# Mutating a nanobody against a RelE/ParE family toxin

A leucine on one of the target's helices lay at the heart of this site, surrounded by the nanobody's framework and loops. The target was a RelE/ParE family toxin from a type II toxin-antitoxin system of Sphingomonadales. All structures and binding effects here were computed rather than measured, and may be mistaken.

Target sequence: MTKFRLTPEVDSDLEDIADYIIRDNPERALSFVDEVVAKFRVIGERPESFPLVEGLPWPLRSALHGNYRILFEIIDDLPHILRVIHGARDIDSLF

Starting nanobody: QVQLQESGGGLVQAGGSLRLSCAASGRTSGIVAYGWFRQAPGTEREFVAAIWVLRGSTYYADSVKGRFTISIDKAKNTVYLQMNSLKPEDTAVYYCAAHTPDPDLDESRYWGQGTQVTVSS

In silico complex, binder last:
């Protein structure tokens, strides 16, 4: 099984996104979780295939899923999923 | 893995009430959301209700709003669906689902076996 780790902030991020999506389509919030988890597994398989975020002093990487960005870093060959955010958000404000 | 077992289905007259339960076992600590879905013969499985574990936010299909209530007992890892003002159109097999990003599991969504609800006129 391909591996990754999650930070506690990811659970909160997923619920925040669900709160936004559910106003119009409650079932879509649940399928969004399934899709994002599939993307986490892709990141776990080939983490270096995703681009570095420019302008940061450390190697933060970004994977796109729809209008959302999955932010992760690789620590000891293991991707750590840090945040799942809307693509318009300023990354600097998260750290 | 995660195992889900529904219970509480049965035959009830229109206008009546029924409470479904869904007991979760296995690797449950990573579950972020539970849902109830239903399927009548000859139809696709449809969303009924969802609850998010962290903050307890609840969501409903338009067809059940005001009549159904989803809730969770975290200590028992059990999700409930209180169904009031039942209509014949609510007749279906009801399925519990759990959604999890846990990297140590094979799937992100797990299903129960289903429980039959029949609403007679």
């Amino acid at each position: 099984m391909t591996k990754f780790r999650l930070t506690p902030e990811v659970d909160s991020d997923l619920e925040d996104i669900a709160d936004y999506i559910i106003r119009d389509n409650p079932e879509r919030a649940l399928s969004f979780v399934d899709e994002v988890v599939a993307k986490f597994r892709v990141i776990g398989e080939r983490p270096e295939s995703f681009p570095l975020v420019e302008g940061l002093p450390w190697p933060l990487r970004s994977a796109l899923h729809g209008n959302y960005r999955i932010l992760f870093e690789i620590i000891d060959d293991l991707p750590h999923i840090l945040r799942v955010i809307h693509g318009a958000r300023d990354i600097d404000s998260l750290f | 893995q995660v195992q889900l077992q529904e219970s509480g289905g049965g035959l009830v007259q229109a206008g009546g009430s029924l409470r479904l339960s869904c007991a979760a076992s296995g690797r449950t600590s990573g579950i972020v959301a539970y849902g109830w879905f239903r399927q009548a013969p000859g139809t696709e499985r449809e969303f009924v209700a969802a609850i998010w574990v962290l903050r307890g936010s609840t969501y409903y299909a338009d067809s059940v709003k005001g009549r159904f209530t989803i809730s969770i007992d975290k200590a028992k890892n059990t999700v409930y669906l209180q169904m009031n003002s039942l209509k014949p159109e609510d007749t279906a097999v009801y399925y519990c689902a759990a959604h999890t990003p846990d990297p140590d599991l094979d799937e992100s969504r797990y299903w129960g076996q289903g429980t039959q609800v029949t609403v007679s006129s």

Residues were numbered sequentially along each chain, with no antibody numbering scheme. That leucine, the target's Leu30, met the nanobody's Phe37, Phe47, Ala50 and His99. CDR2 faced the target's acidic Glu15, Asp16 and Asp19, while CDR3 reached its Phe4, Leu6, Asp34 and Arg41. Every mutation was made in the nanobody, on the best design so far.

## Round 1: T100P and D106P

In CDR3, Thr100 grazed the target's Val37, and Asp106 grazed its Met1 and Arg41. With both turned to proline, the design came out far behind in the prediction and was dropped. No reliable binding arrangement emerged. Proline restricts the backbone and may have distorted the loop, but this round could not separate the two mutations.

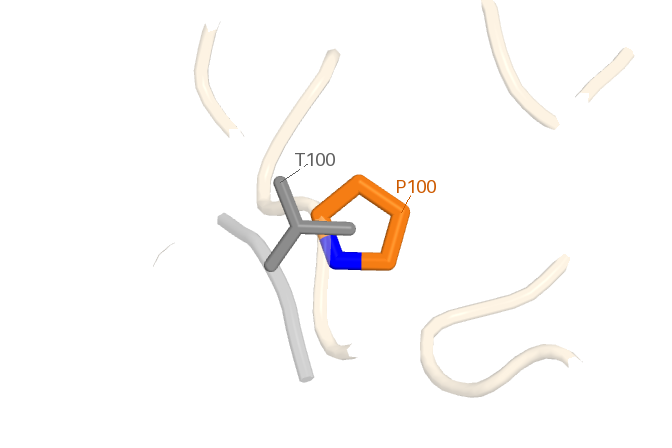
T100P, with no target residue near enough to draw; close-ups show the old side chain in gray, the new in orange and target residues in blue. Throughout, dashed lines are the polar contacts of just the one model drawn; a bond that most other predictions lack is treated as absent in the text.

## Round 2: W52F

Trp52 in CDR2 rested against the target's Leu14, Glu15, Ala18, Ala29 and Val33. Phenylalanine was predicted to stabilize the complex and was carried forward. It gave up Leu14, reached Leu30 and kept the rest. The nanobody's Ser57 drew closer to the target's Glu15, although Arg55 lost its salt bridge there. The smaller ring probably fitted more easily between the target's helices.

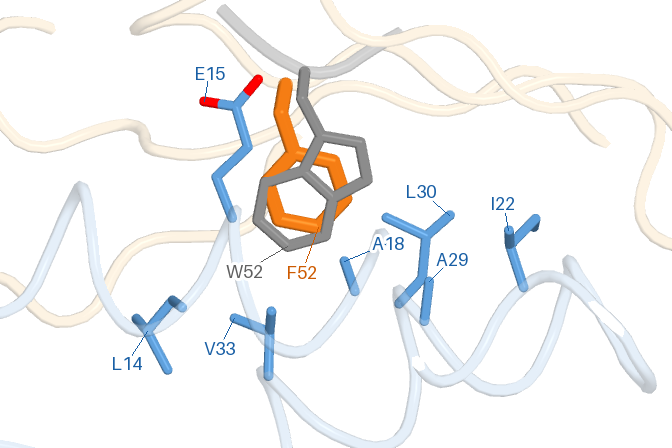
W52F among the target's Leu14, Glu15, Ala18, Ala29, Leu30 and Val33.

## Round 3: P103Y

Pro103 in CDR3 lay against the target's Thr2 and Phe4. Tyrosine was expected to reduce affinity sharply and was not kept. The nanobody could no longer be placed with confidence. Proline may have supplied both a compact nonpolar surface and a bend that the loop needed.

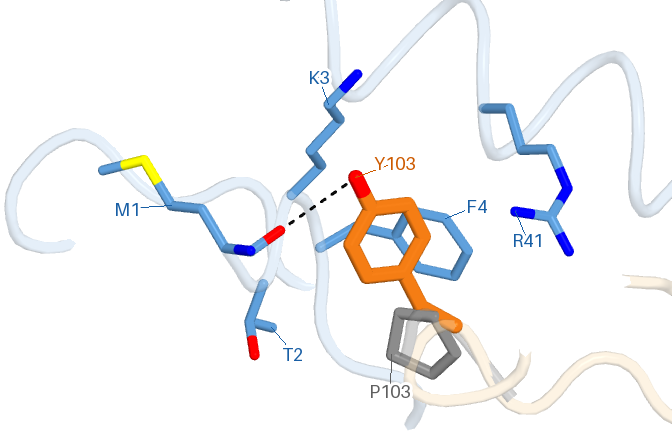
P103Y near the target's Met1, Thr2, Lys3, Phe4 and Arg41.

## Round 4: Y59L

Tyr59 in CDR2 hydrogen-bonded to the target's Asp19 and leaned on Asp19 and Ile22. The leucine variant came out behind in the prediction, so tyrosine stayed. Leu59 touched the target's Ile22 and Pro26 but not Asp19, and the nanobody's Phe52 lost contact with the target's Ala29. Nonpolar contact alone apparently could not replace a ring bearing a hydrogen-bonding hydroxyl.

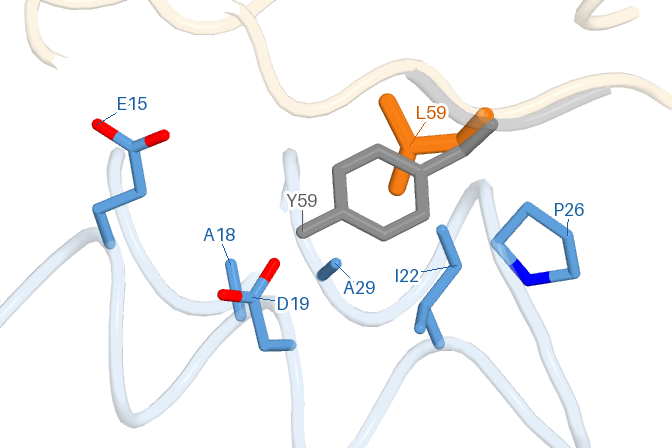
Y59L with the target's Ala18, Asp19, Ile22, Pro26 and Ala29.

## Round 5: T100R

Thr100, which only brushed the target's Val37, became arginine. This was predicted to destabilize the complex severely, and it was discarded. No dependable model of the complex resulted. So slight a contact could not explain the loss; threonine may instead have supported the shape of CDR3. That would also fit round 1.

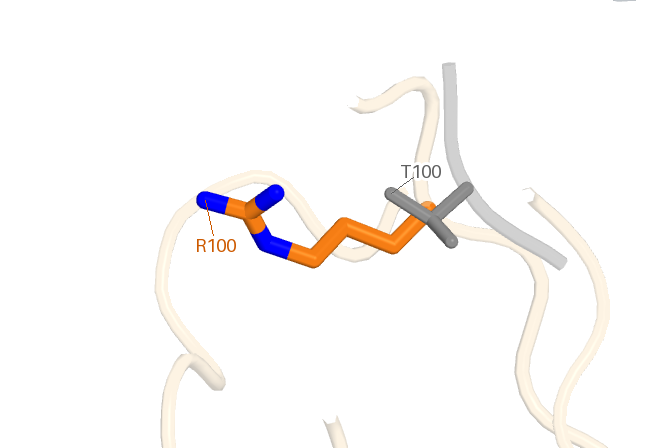
T100R, with no target residue close enough to show.

## Round 6: P101N and D106Y

Pro101 in CDR3 sat against the target's Leu6 and Phe40, while Asp106 skimmed its Arg41. Together, the mutations came out about level in the prediction, and neither was retained. Asn101 kept Leu6, lost Phe40 and hydrogen-bonded to the target's Asp11, while Tyr106 stayed peripheral. The polar gain may have offset the nonpolar loss, though the separate effects were unknown.

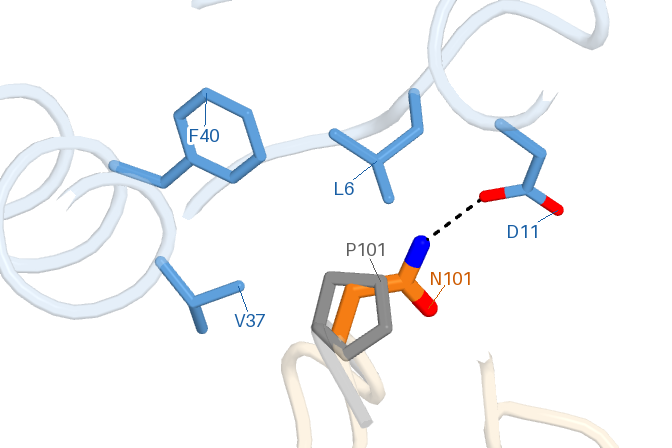
P101N beside the target's Leu6, Asp11, Val37 and Phe40.

## Round 7: P101T

Pro101, still against the target's Leu6 and Phe40, was changed to threonine. The mutation was expected to enhance affinity and joined the best design so far. Thr101 contacted the target's Leu6 and Val37, and the nanobody's Ser108 regained a hydrogen bond to the target's Asp34 that had vanished in round 2. A small branched side chain seemed to suit this patch and may have let CDR3 settle better.

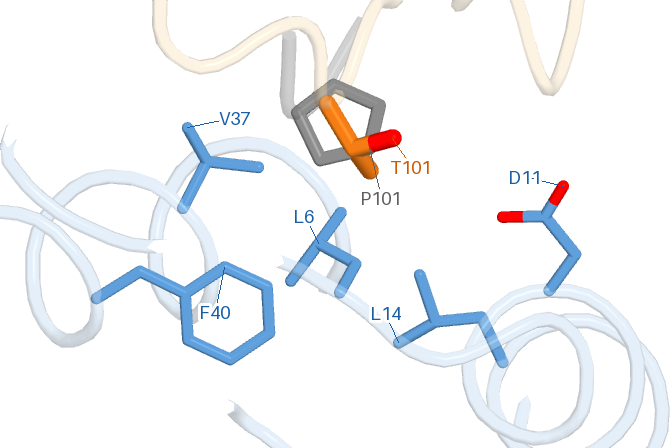
T101's introduction by P101T, with the target's Leu6, Asp11, Leu14, Val37 and Phe40.

## Round 8: T101F

Thr101 touched the target's Leu6 and Val37. Phenylalanine put the design far behind in the prediction, and threonine remained. The ring kept those contacts and added the target's Leu14 and Phe40, but the nanobody's Ser108 again lost its bond to Asp34. The extra bulk probably displaced the loop, so touching more hydrophobic surface did not mean fitting better.

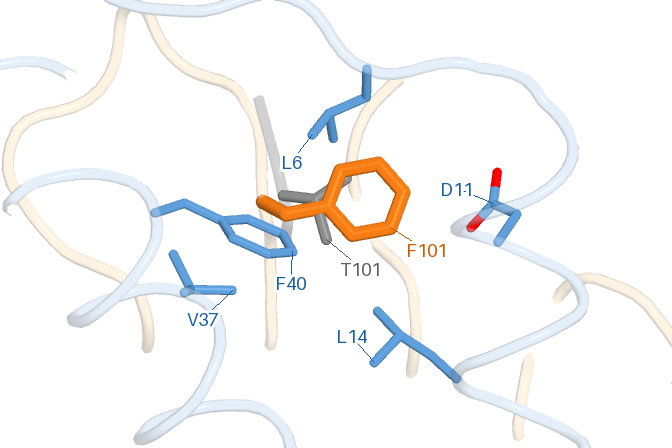
T101F amid the target's Leu6, Asp11, Leu14, Val37 and Phe40.

## Round 9: G35R and D106V

Gly35 in CDR1 had marginal contact with the target's Leu30, as Asp106 did with its Arg41. The pair was predicted to destabilize the complex greatly and was set aside. Arg35 pressed against Leu30, which lost its contacts with the nanobody's Phe37, Phe47 and Ala50. Val106 stayed at the edge, and the nanobody's Arg55 recovered its salt bridge to the target's Glu15. Arginine crowding the space around Leu30 was the likelier cause, though it was not tested alone.

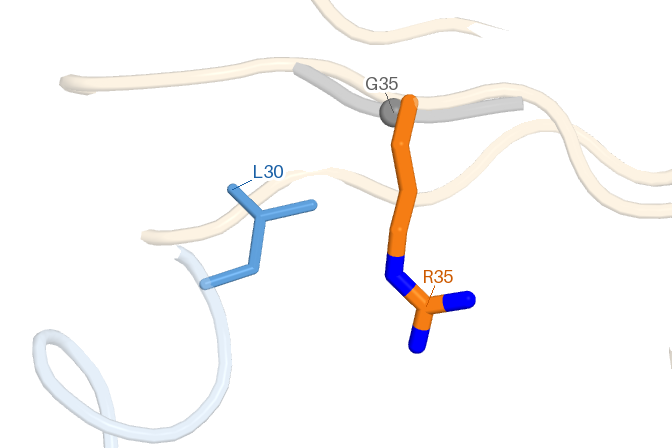
G35R next to the target's Leu30.

## Round 10: Y34F

The nanobody's Tyr34 in CDR1 scarcely reached the target's Leu30. Removing its hydroxyl left the expected affinity essentially unchanged, and the mutation was not adopted. Phe34 was equally remote, although the nanobody's Tyr59 gained a hydrogen bond to the backbone of the target's Asp19. The hydroxyl at position 34 appeared to matter little.

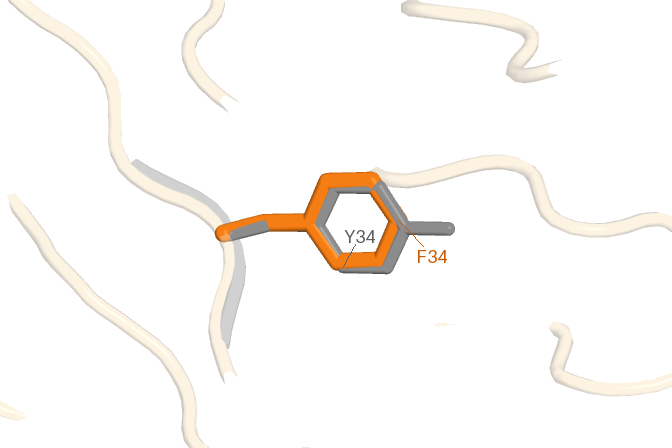
Y34F, with no target residue within drawing distance.

## Round 11: L105V and D106P

Leu105 in CDR3 made a backbone hydrogen bond to the target's Arg41, which Asp106 only grazed. The double mutant came out ahead in the prediction and became the best design so far. Val105 kept the bond, and Pro106 remained peripheral. In CDR2, Gly56 gained a backbone hydrogen bond to the target's Glu15, and Tyr59 bonded to the backbone of its Asp19.

A stiffer CDR3 may have seated the whole nanobody better, but neither mutation could be credited alone. Since proline was tolerated at position 106 here, T100P became the stronger suspect for round 1.

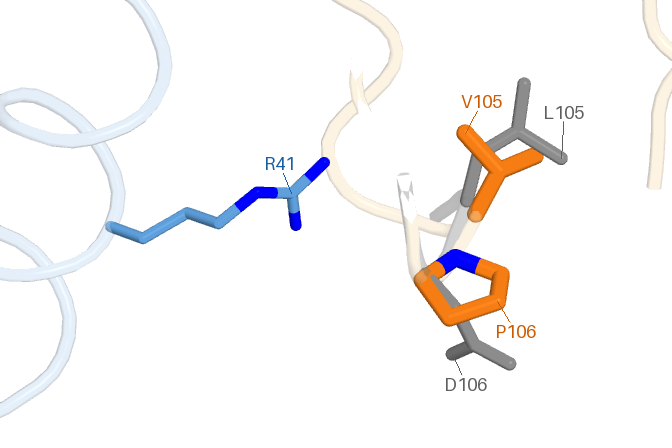
L105V and D106P near the target's Arg41.

## Round 12: F52M

Phe52 lay against the target's Glu15, Ala18, Ala29 and Val33. Methionine was expected to reduce affinity, so phenylalanine stayed. Met52 held on to Glu15 and Ala18 but lost Ala29 and Val33 on the other helix. A slender, flexible chain apparently spanned this gap less well than a flat ring.

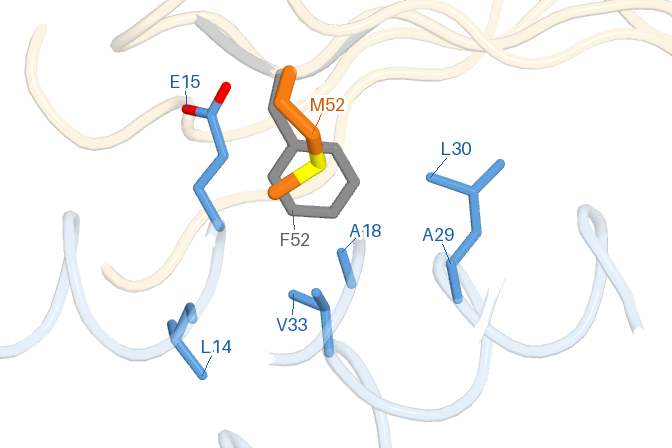
F52M with the target's Leu14, Glu15, Ala18, Ala29, Leu30 and Val33.

## Round 13: P103L and D104N

Pro103 contacted the target's Thr2 and Phe4, and Asp104 touched and hydrogen-bonded to Thr2. A large destabilization was predicted for the pair, which was dropped. Leu103 retained only Phe4, and Asn104 had no lasting contact. In CDR2, Gly56 lost its hydrogen bond to the target's Glu15, Ser57 its bond to Asp19, and Tyr59 its bond to the Asp19 backbone. Loosening CDR3 may have shifted the whole nanobody. Blame could not be divided, though round 3 also argued for proline at 103.

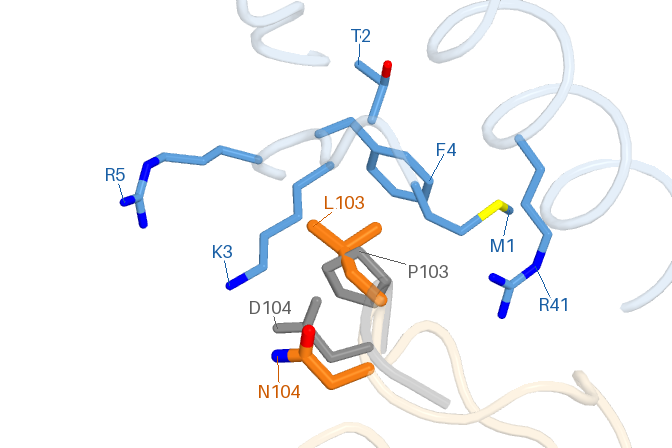
P103L and D104N beside the target's Met1, Thr2, Lys3, Phe4, Arg5 and Arg41.

## Round 14: Y59D and T100W

Tyr59 now touched the target's Ala18, Asp19, Ile22 and Ala29 and hydrogen-bonded to Asp19, while Thr100 brushed its Val37. This combination fell far behind in the prediction and was not kept. Asp59 met the target's Ile22 and Pro26 and bonded to the backbone of Glu27, leaving Asp19. Trp100 added no real contact, and the nanobody's Thr101 lost the target's Leu6. A negative charge near an acidic surface and bulk at position 100 could each have contributed.

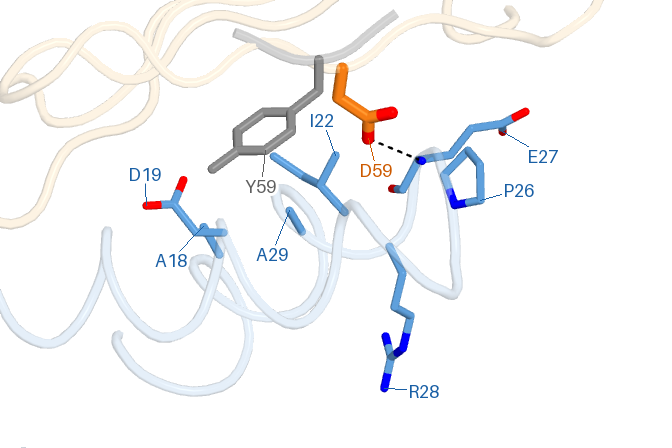
Y59D among the target's Ala18, Asp19, Ile22, Pro26, Glu27 and Ala29.

## Round 15: P106L

Pro106 made only glancing contact with the target's Arg41. Leucine was predicted to leave the stability of the complex about the same, and proline was retained. Leu106 was just as peripheral. This suggested that the gain in round 11 did not depend on proline's rigidity in particular.

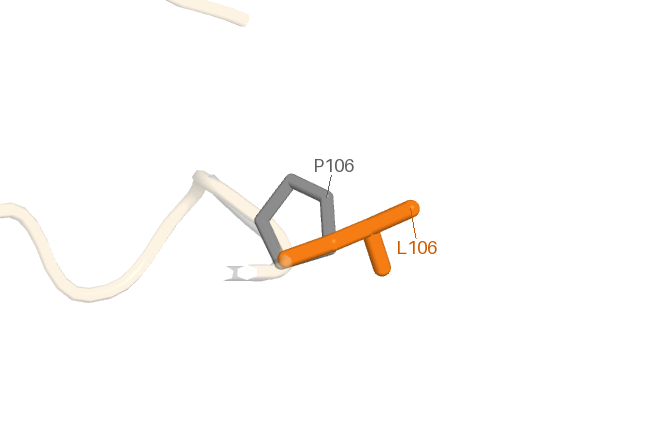
P106L, with no target residue near enough to appear.

## Round 16: F52P

Phe52 bridged the target's Glu15, Ala18, Ala29 and Val33. With proline there, a steep reduction in affinity was expected, and the mutation was discarded. The modelling found no trustworthy placement for the nanobody. Proline removed the aromatic ring and may also have bent the CDR2 backbone out of shape.

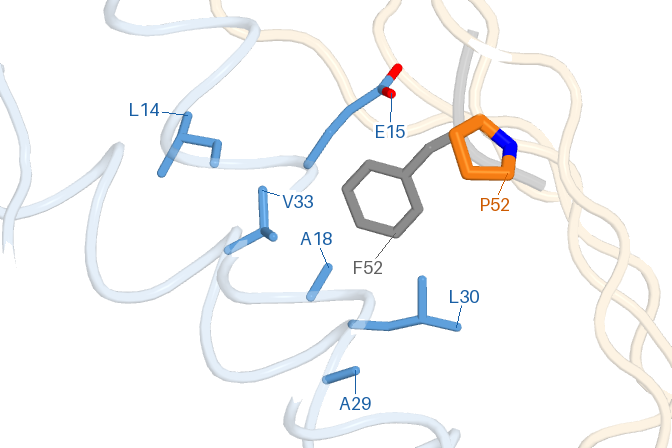
F52P near the target's Leu14, Glu15, Ala18, Ala29, Leu30 and Val33.

## The resulting design

The best design overall came from round 11 and carried W52F, P101T, L105V and D106P. It came out far ahead of the start in the prediction, with a confidently modelled interface.

Final nanobody: QVQLQESGGGLVQAGGSLRLSCAASGRTSGIVAYGWFRQAPGTEREFVAAIFVLRGSTYYADSVKGRFTISIDKAKNTVYLQMNSLKPEDTAVYYCAAHTTDPDVPESRYWGQGTQVTVSS

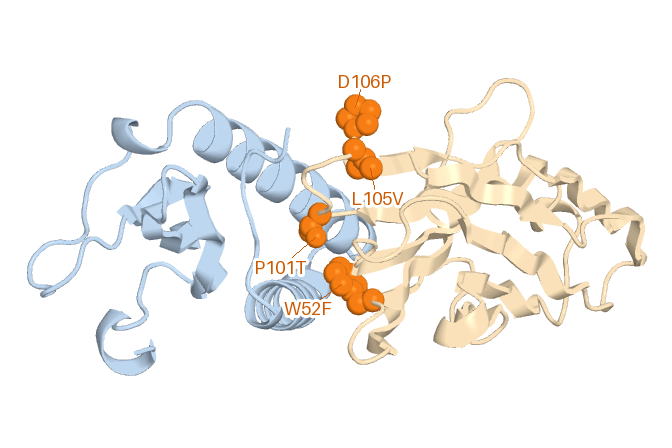
The whole final complex, with the target in pale blue, the nanobody in pale orange and side chains that differ from the start as orange spheres.

## What this target wants from a binder

The predictions favored a nonpolar seat for the target's Leu30, formed by the nanobody's Phe37, Phe47 and Ala50 with His99 alongside, and probably left open by Gly35. At position 52, phenylalanine spanned the helices better than tryptophan, methionine or proline. Tyrosine at 59 combined packing with hydrogen bonding to the target's Asp19. The nanobody's Arg55 and Ser57 served the acidic patch of Glu15, Asp16 and Asp19, while His99, Ser108 and Arg109 engaged the target's Asp34. Of these polar partners, only Tyr59 was mutated.

In CDR3, the predictions favored a compact threonine at 101 against the target's Leu6 and Val37, proline at 103 against Phe4, and probably aspartate at 104 beside Thr2. Valine at 105, favored only together with D106P, kept the backbone bond to the target's Arg41, and position 106 seemed permissive. The changes to avoid were replacing Thr100 despite its slight contact, adding bulk at 101 or probably at 35, and removing the ring at 52, the tyrosine at 59 or the proline at 103.